The target is an XRE family transcriptional regulator from Pseudomonadota.

Target sequence, possibly a single domain: MHKTDMDQLAGVVGRAIARQRIAAELTQEQVAERLGIGNEAVSRMERGVVMPTIGRLAELADIFQCETADLLTEASNRASDQAHHLTRLLSRVSSGDRAMLVDMVEKLAARLGSRRADTGRH

Starting nanobody, numbered sequentially along the chain: EVQVVESGGGLVQPGGSLRLSCAASGFTFSSIIYNIGWYRQAPGNQHERVAIITDAGRARYPDSVKGRFTISRDNAKNTGYLQMNSLKSEDTAVYYCATLTDSDGGGVRRYWGQGTQVTVSS

Every structure and outcome here comes from computation, and none has been measured in an experiment.

## Leu100 and Gly107

How does binding shift, if at all, when the binder carries p.Leu100Met and p.Gly107Tyr? It is predicted to shift sharply downward, so the starting design remains our reference, the best design so far.

Both positions lie in CDR3, where Leu100 rests against target Ile22 and the Gly107 backbone hydrogen-bonds to target Arg21. The variant cannot be placed reliably on the target. A tyrosine may crowd the loop, but we cannot separate its effect from the methionine's.

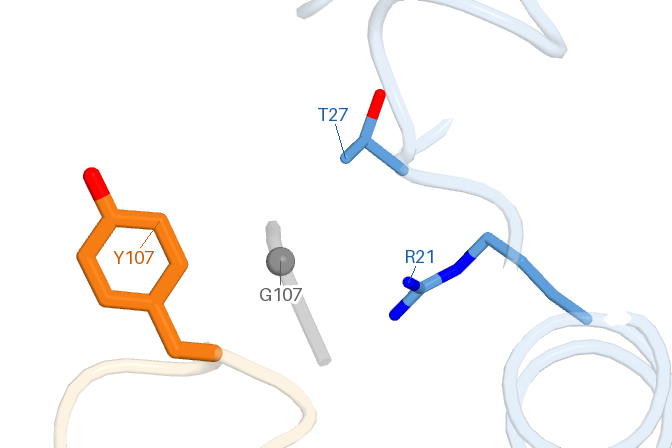
The p.Gly107Tyr mutation laid onto the reference pose near target Arg21 and Thr27, with the old residue gray, the new one orange and the target's residues blue. The close-ups each come from a single predicted structure, whose polar contacts are dashed; the text counts only contacts that most of the models share.

## Asp55 and Leu100

Should we expect p.Asp55Gln with p.Leu100Gly to boost binding? No, expect a steep decline.

In CDR2, Asp55 forms a salt bridge with target Arg19, touches target Ala75 and shares a backbone hydrogen bond with target Ser76. Glutamine gives up the charge, while glycine removes the side chain covering target Ile22. Either loss could explain why no dependable binding arrangement emerges.

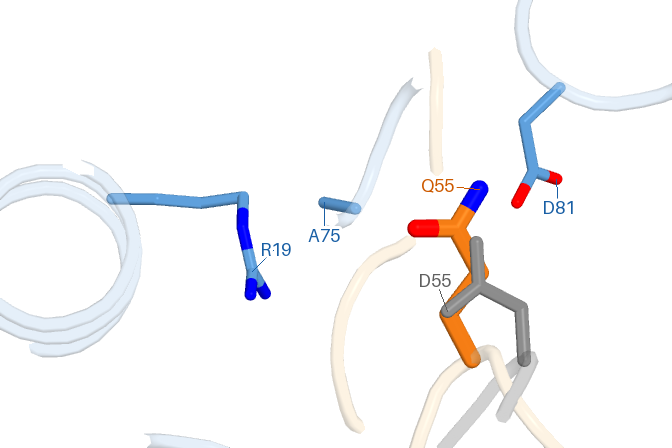
The p.Asp55Gln mutation with target Arg19, Ala75 and Asp81.

## Asp102 and Arg110

Are p.Asp102Pro and p.Arg110Tyr likely to harm binding? No, they are predicted to be beneficial, and this variant becomes the reference.

In CDR3, Asp102 only grazes target Arg21 and Ile22, whereas proline settles against Ile22, a sensible nonpolar match. Arg110 makes a salt bridge with target Glu25; tyrosine instead hydrogen-bonds to that glutamate and lies against it. Binder Leu100 now reaches it too. Closer packing plausibly outweighs the lost charge pair, though neither mutation can claim the gain alone.

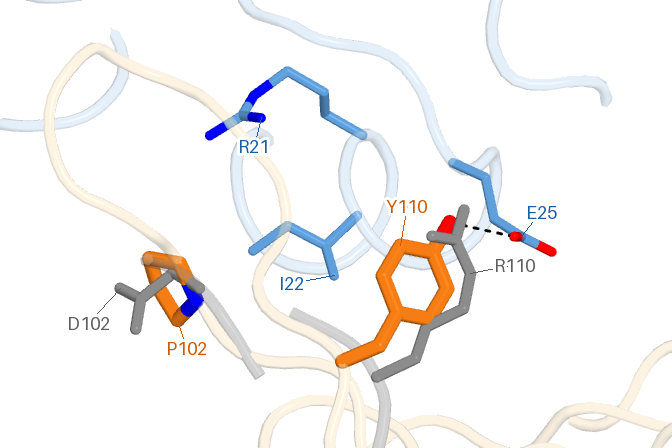
The p.Arg110Tyr and p.Asp102Pro mutations with target Arg21, Ile22 and Glu25.

## Thr54, Asp55 and Gly106

Would adopting p.Thr54Lys, p.Asp55Leu and p.Gly106Tyr improve our binder? No, the prediction is a large setback.

In the reference, Thr54 and Asp55 both contact target Arg19, and the backbone of Gly106 in CDR3 hydrogen-bonds to target Arg21 and Gln28. The variant has no credible fit. Adding a positive charge beside an arginine while removing its acidic partner looks unfavorable, and tyrosine may also distort CDR3.

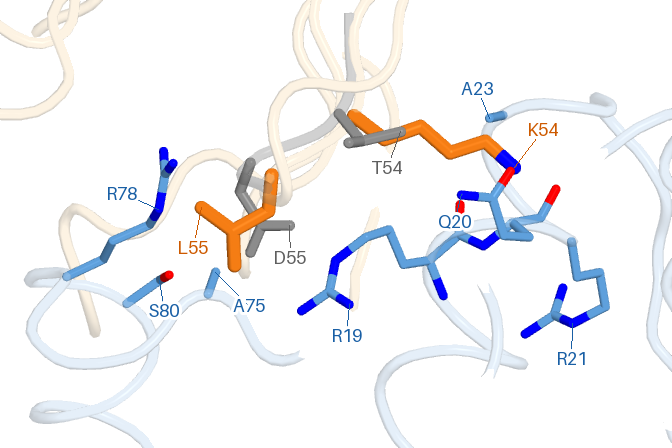
The p.Asp55Leu and p.Thr54Lys mutations laid onto the reference pose, with target residues including Arg19, Gln20 and Ala75.

## Ile32, Asp55 and Arg60

Are p.Ile32Gly, p.Asp55Trp and p.Arg60Tyr together enhancing, neutral or detrimental for affinity? Strongly detrimental, as modelled.

The binder shifts position. Tryptophan loses the salt bridge and merely brushes target Arg19, Glu74, Ser76 and Asp81. Also in CDR2, position 60 trades a hydrogen bond to the target Phe64 backbone for one to target Gln20. Position 32 in CDR1 goes from no stable contact to skimming target Arg19. These glancing contacts seem poor compensation for a charge pair.

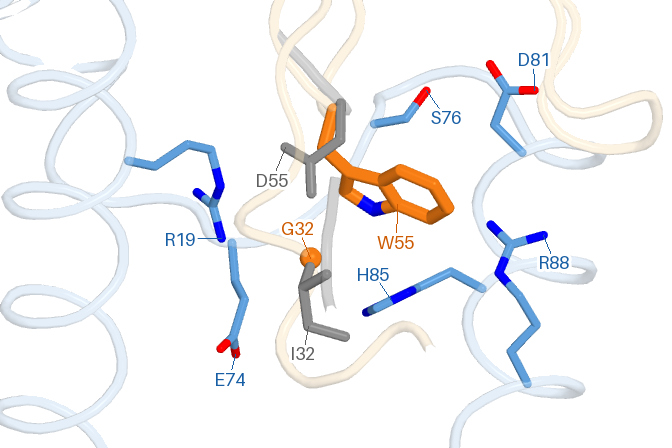
The p.Asp55Trp and p.Ile32Gly mutations, with the old binder laid onto the new pose, near target Arg19, Glu74, Ser76 and Asp81.

## Tyr34 and Leu100

Where does the variant with p.Tyr34Asn and p.Leu100Ile stand in binding the target? Far behind the reference, by prediction.

Position 34 in CDR1 has no persistent contact in either design. Ile100 keeps target Ile22 but loses target Glu25. As the binder moves, its Val108 also leaves that glutamate, and its Gly107 loses the bond to target Arg21. Isoleucine branches nearer the backbone and may fit poorly, or Tyr34 may support the binder's own structure.

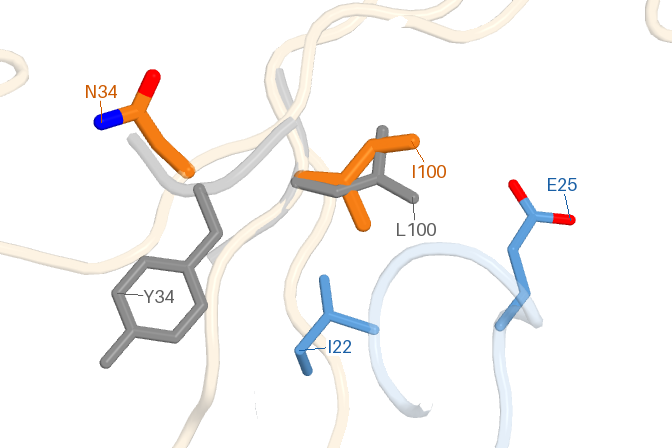
The p.Leu100Ile and p.Tyr34Asn mutations, with the old binder laid onto the new pose, near target Ile22 and Glu25.

## Phe29 and Pro102

Which way, if any, does binding move with p.Phe29His and p.Pro102Leu? Computed binding moves far downward.

The variant's placement is uncertain. Pro102 lies against target Ile22 in the reference, and leucine, though also nonpolar, lacks the ring that may hold the loop in shape. Phe29 in CDR1 has no lasting target contact, so contacts cannot explain its part.

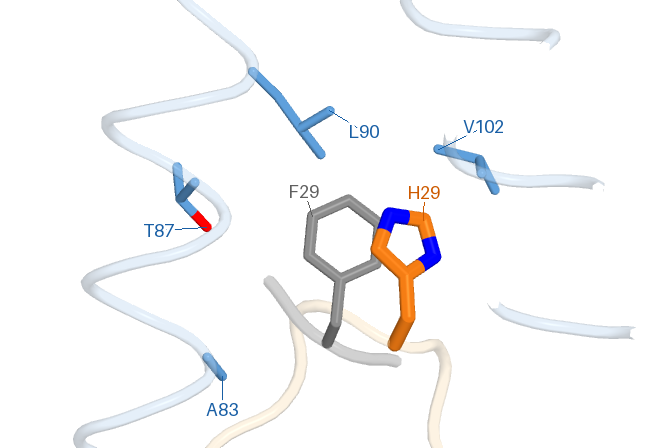
The p.Phe29His mutation laid onto the reference pose, with target Ala83, Thr87, Leu90 and Val102.

## Arg58 and Gly106

Should we expect a boost from p.Arg58Lys and p.Gly106Ser? No, expect a decline.

Lysine in CDR2 preserves the salt bridge to target Asp70. Serine keeps the backbone bonds to target Arg21 and Gln28 and adds packing against Gln28, to which binder Gly105 now hydrogen-bonds too. The contacts do not explain this result: a fuller-looking interface need not fare better.

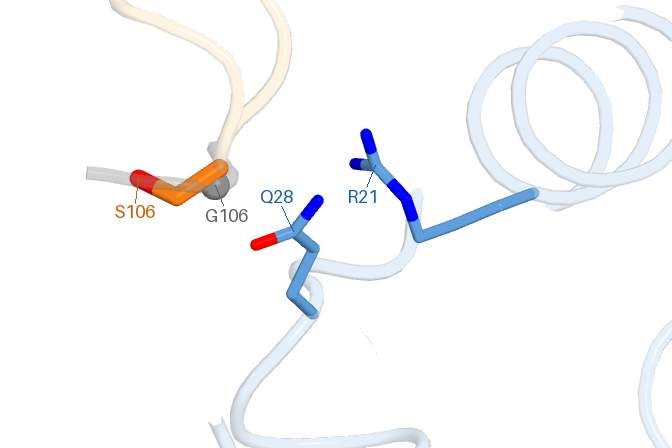
The p.Gly106Ser mutation with target Arg21 and Gln28.

## Arg60 and Leu100

Is p.Arg60Glu with p.Leu100Met likely to hurt binding? Yes, the pair is predicted to be harmful.

Arg60 hydrogen-bonds to the target Phe64 backbone; glutamate cannot act as the same donor and finds no stable partner. Met100 retains target Ile22 but not Glu25. The binder repositions, its Tyr39 losing a hydrogen bond to target Glu25, its Val108 leaving that residue, and its Gly107 releasing target Arg21. New contacts, from binder Phe29 to target Ala83 and from binder Arg58 to target Gln20 and Gln65, apparently fail to compensate.

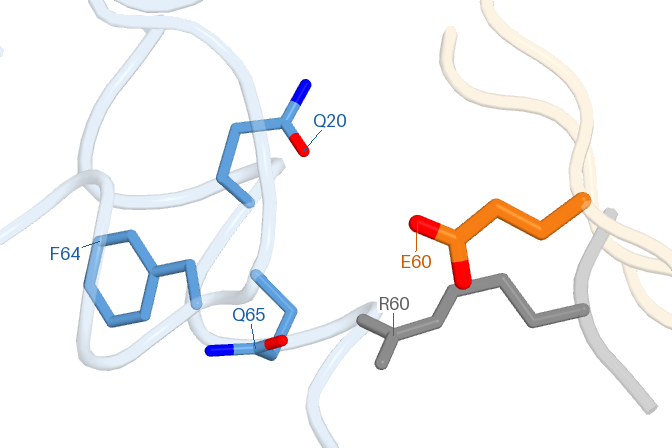
The p.Arg60Glu mutation with target Gln20, Phe64 and Gln65.

## Phe29, Thr54 and Pro102

Would swapping the reference for the p.Phe29Ser, p.Thr54Ser and p.Pro102Ile variant be an improvement? No, it is a major predicted setback.

No trustworthy complex emerges. Serine at 54 lacks a methyl group that may help threonine sit against target Arg19, and isoleucine removes proline's constraint beside target Ile22. Losing Phe29 could also disturb CDR1 internally.

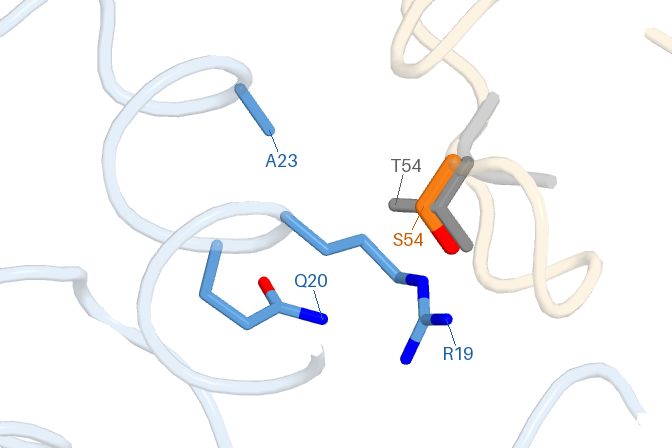
The p.Thr54Ser mutation laid onto the reference pose, with target Arg19, Gln20 and Ala23.

## Ile32, Thr54 and Gly106

How would you classify the effect of p.Ile32Phe, p.Thr54His and p.Gly106Thr on affinity? Highly detrimental, according to the computation.

All three residues grow, and the variant finds no convincing position. Ile32 has no regular contact to lose, but histidine may crowd target Arg19, and branched threonine may resist the backbone shape that lets Gly106 reach target Arg21 and Gln28.

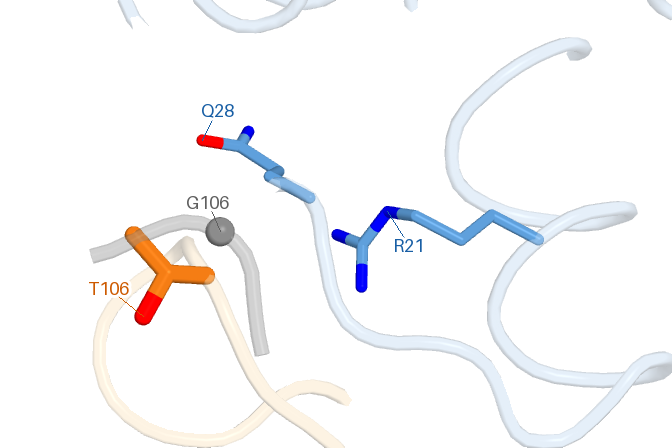
The p.Gly106Thr mutation with target Arg21 and Gln28.

## Gly106 and Gly107

Where do p.Gly106Gln and p.Gly107Trp leave us relative to the reference? A long way behind in predicted binding.

Both glycines engage target Arg21 through their backbones, and Gly106 also bonds to target Gln28. Large side chains could obstruct so close an approach, although the variant's structure is too uncertain to show this.

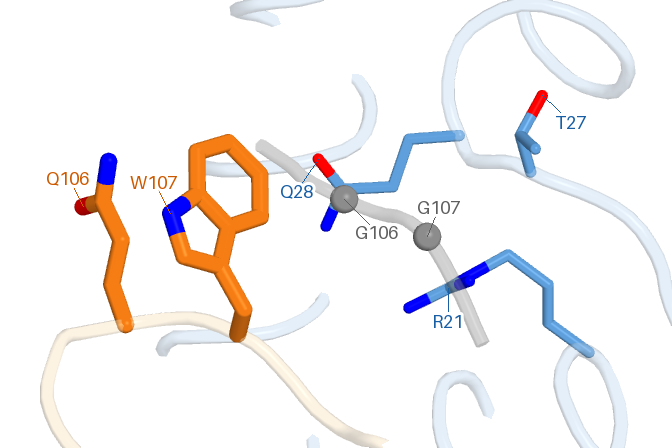
The p.Gly107Trp and p.Gly106Gln mutations laid onto the reference pose, with target Arg21, Thr27 and Gln28.

## Asp55 and Gly107

How does binding respond to p.Asp55His and p.Gly107Asp? It drops steeply in the prediction.

Histidine cannot reproduce the salt bridge from Asp55 to target Arg19. Aspartate at 107 might seem a natural partner for target Arg21, but the existing bond uses glycine's backbone, whose flexibility may matter. With no reliable complex, we have no evidence of a new charge pair.

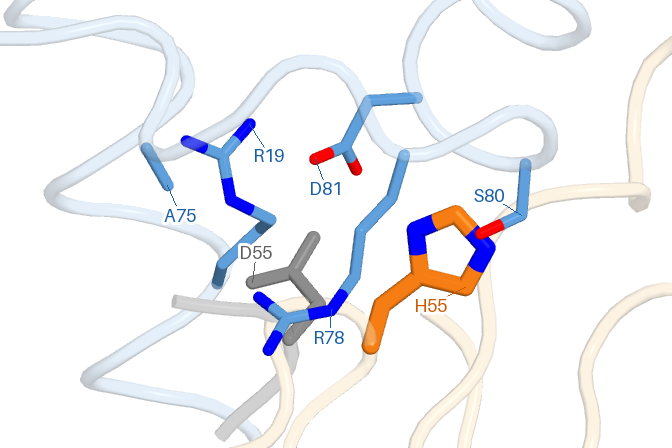
The p.Asp55His mutation with target Arg19, Ala75, Arg78, Ser80 and Asp81.

## Phe29, Leu100 and Tyr110

Can we expect p.Phe29Leu, p.Leu100Ile and p.Tyr110Thr to strengthen binding? No, expect it to weaken greatly.

How this variant would dock is unresolved. Leu100 and Tyr110 both lie against target Glu25 in the reference. Threonine is probably too short to copy tyrosine's hydrogen bond, and the earlier Ile100 variant also loses ground at that glutamate. Any effect at position 29 may be indirect.

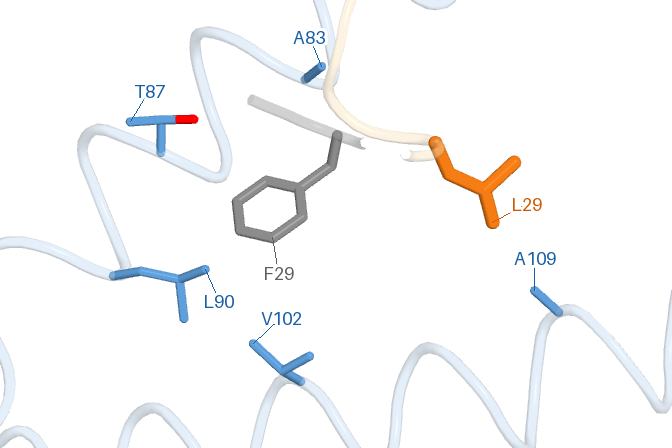
The p.Phe29Leu mutation laid onto the reference pose, with target residues including Ala83, Thr87 and Leu90.

## Phe29, Asp55 and Tyr110

Are p.Phe29Ala, p.Asp55Ala and p.Tyr110Arg likely to damage binding? Yes, severe harm is predicted.

Alanine at 55 cannot pair with target Arg19, and restoring Arg110 removes the ring beside target Glu25. Since the starting design docks with Arg110, this variant's lack of a clear placement may owe more to the alanines, though nothing isolates them.

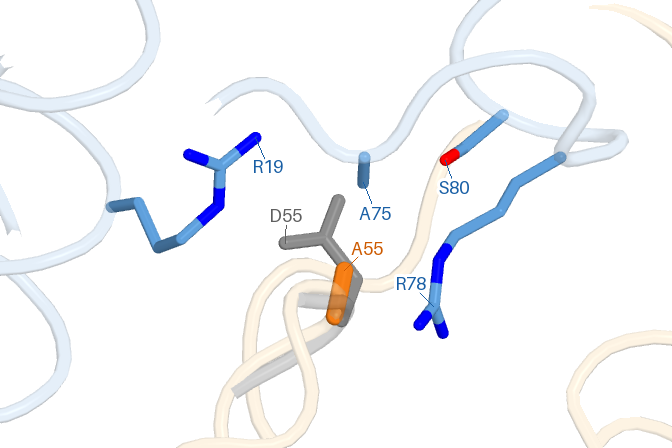
The p.Asp55Ala mutation laid onto the reference pose, with target Arg19, Ala75, Arg78 and Ser80.

## Ile32, Ala56 and Val108

Would switching to p.Ile32Ser, p.Ala56Val and p.Val108Ile improve our binder? Yes, an improvement is predicted, and this variant becomes the reference.

In CDR2, Val56 keeps alanine's contact with target Arg19 and adds target Ala75. In CDR3, Ile108 keeps target Ile22 and Glu25 and extends to Leu26. Position 32 has no consistent contact before or after. Modest nonpolar growth plausibly fills spare room, and the gain comes even though the binder shifts and its Gly107 loses the bond to target Arg21.

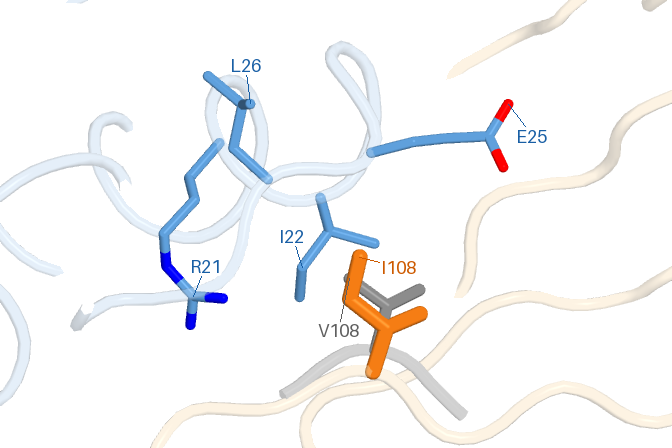
The p.Val108Ile mutation with target Arg21, Ile22, Glu25 and Leu26.

## Pro102, Gly106 and Ile108

Where does the p.Pro102Phe, p.Gly106Tyr and p.Ile108Glu variant stand? Its predicted binding is far behind the reference's.

It has no well-defined position on the target. Glutamate would put a negative charge where Ile108 meets nonpolar target Ile22 and Leu26 and acidic target Glu25. The aromatic rings may also disrupt the way Pro102 meets target Ile22 and Gly106 meets target Arg21 and Gln28.

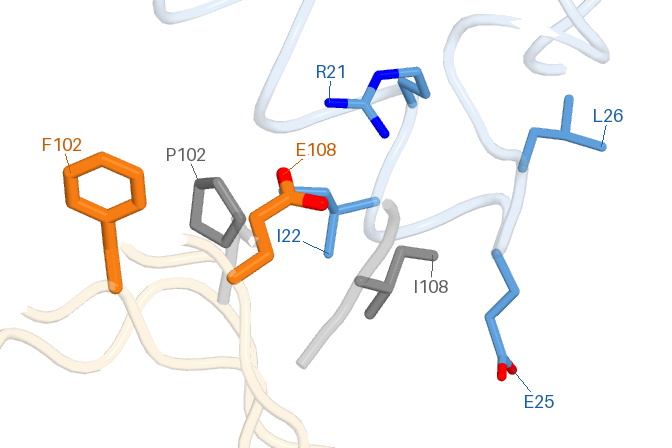
The p.Ile108Glu and p.Pro102Phe mutations laid onto the reference pose, with target Arg21, Ile22, Glu25 and Leu26.

## What does this target want?

The best design carries p.Ile32Ser, p.Ala56Val, p.Asp102Pro, p.Val108Ile and p.Arg110Tyr. It is predicted to bind far better than the starting nanobody, through a confidently modelled interface.

Final sequence: EVQVVESGGGLVQPGGSLRLSCAASGFTFSSSIYNIGWYRQAPGNQHERVAIITDVGRARYPDSVKGRFTISRDNAKNTGYLQMNSLKSEDTAVYYCATLTPSDGGGIRYYWGQGTQVTVSS

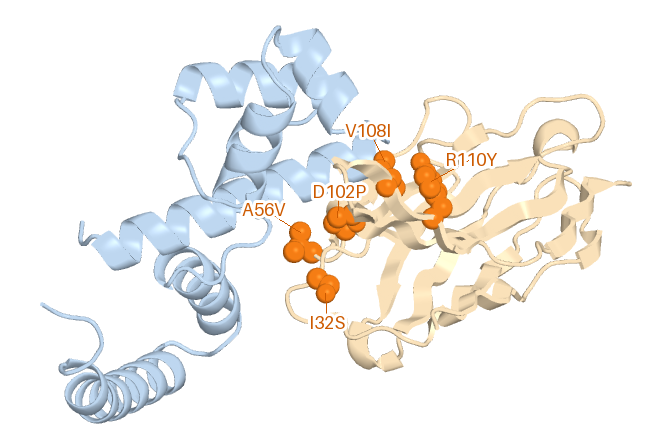
The whole final complex, with the target pale blue, the binder pale orange and the side chains that differ from the start as orange spheres.

The predictions favor close CDR3 packing around target Ile22, Glu25 and Leu26, using leucine at binder position 100, proline at 102, isoleucine at 108 and tyrosine at 110. Target Glu25 also takes polar partners: hydrogen bonds from binder Tyr110 and framework Tyr39, and a salt bridge from framework Arg49.

Around target Arg19, they favor an acidic Asp55 flanked by compact Thr54 and Val56, supported by binder Ile33 and Asn35. Binder Ile52 covers target Ala23, while arginines at 58 and 60 serve target Asp70 and the target Phe64 backbone, respectively.

They disfavor variants that remove the binder's charge at 55, replace Leu100, Pro102 or Arg60, or put side chains on Gly106 and Gly107. Every variant replacing binder Phe29 also fares badly, although it makes no steady target contact. Because each variant combines mutations, these preferences are inferences from combinations, with no single mutation's effect established.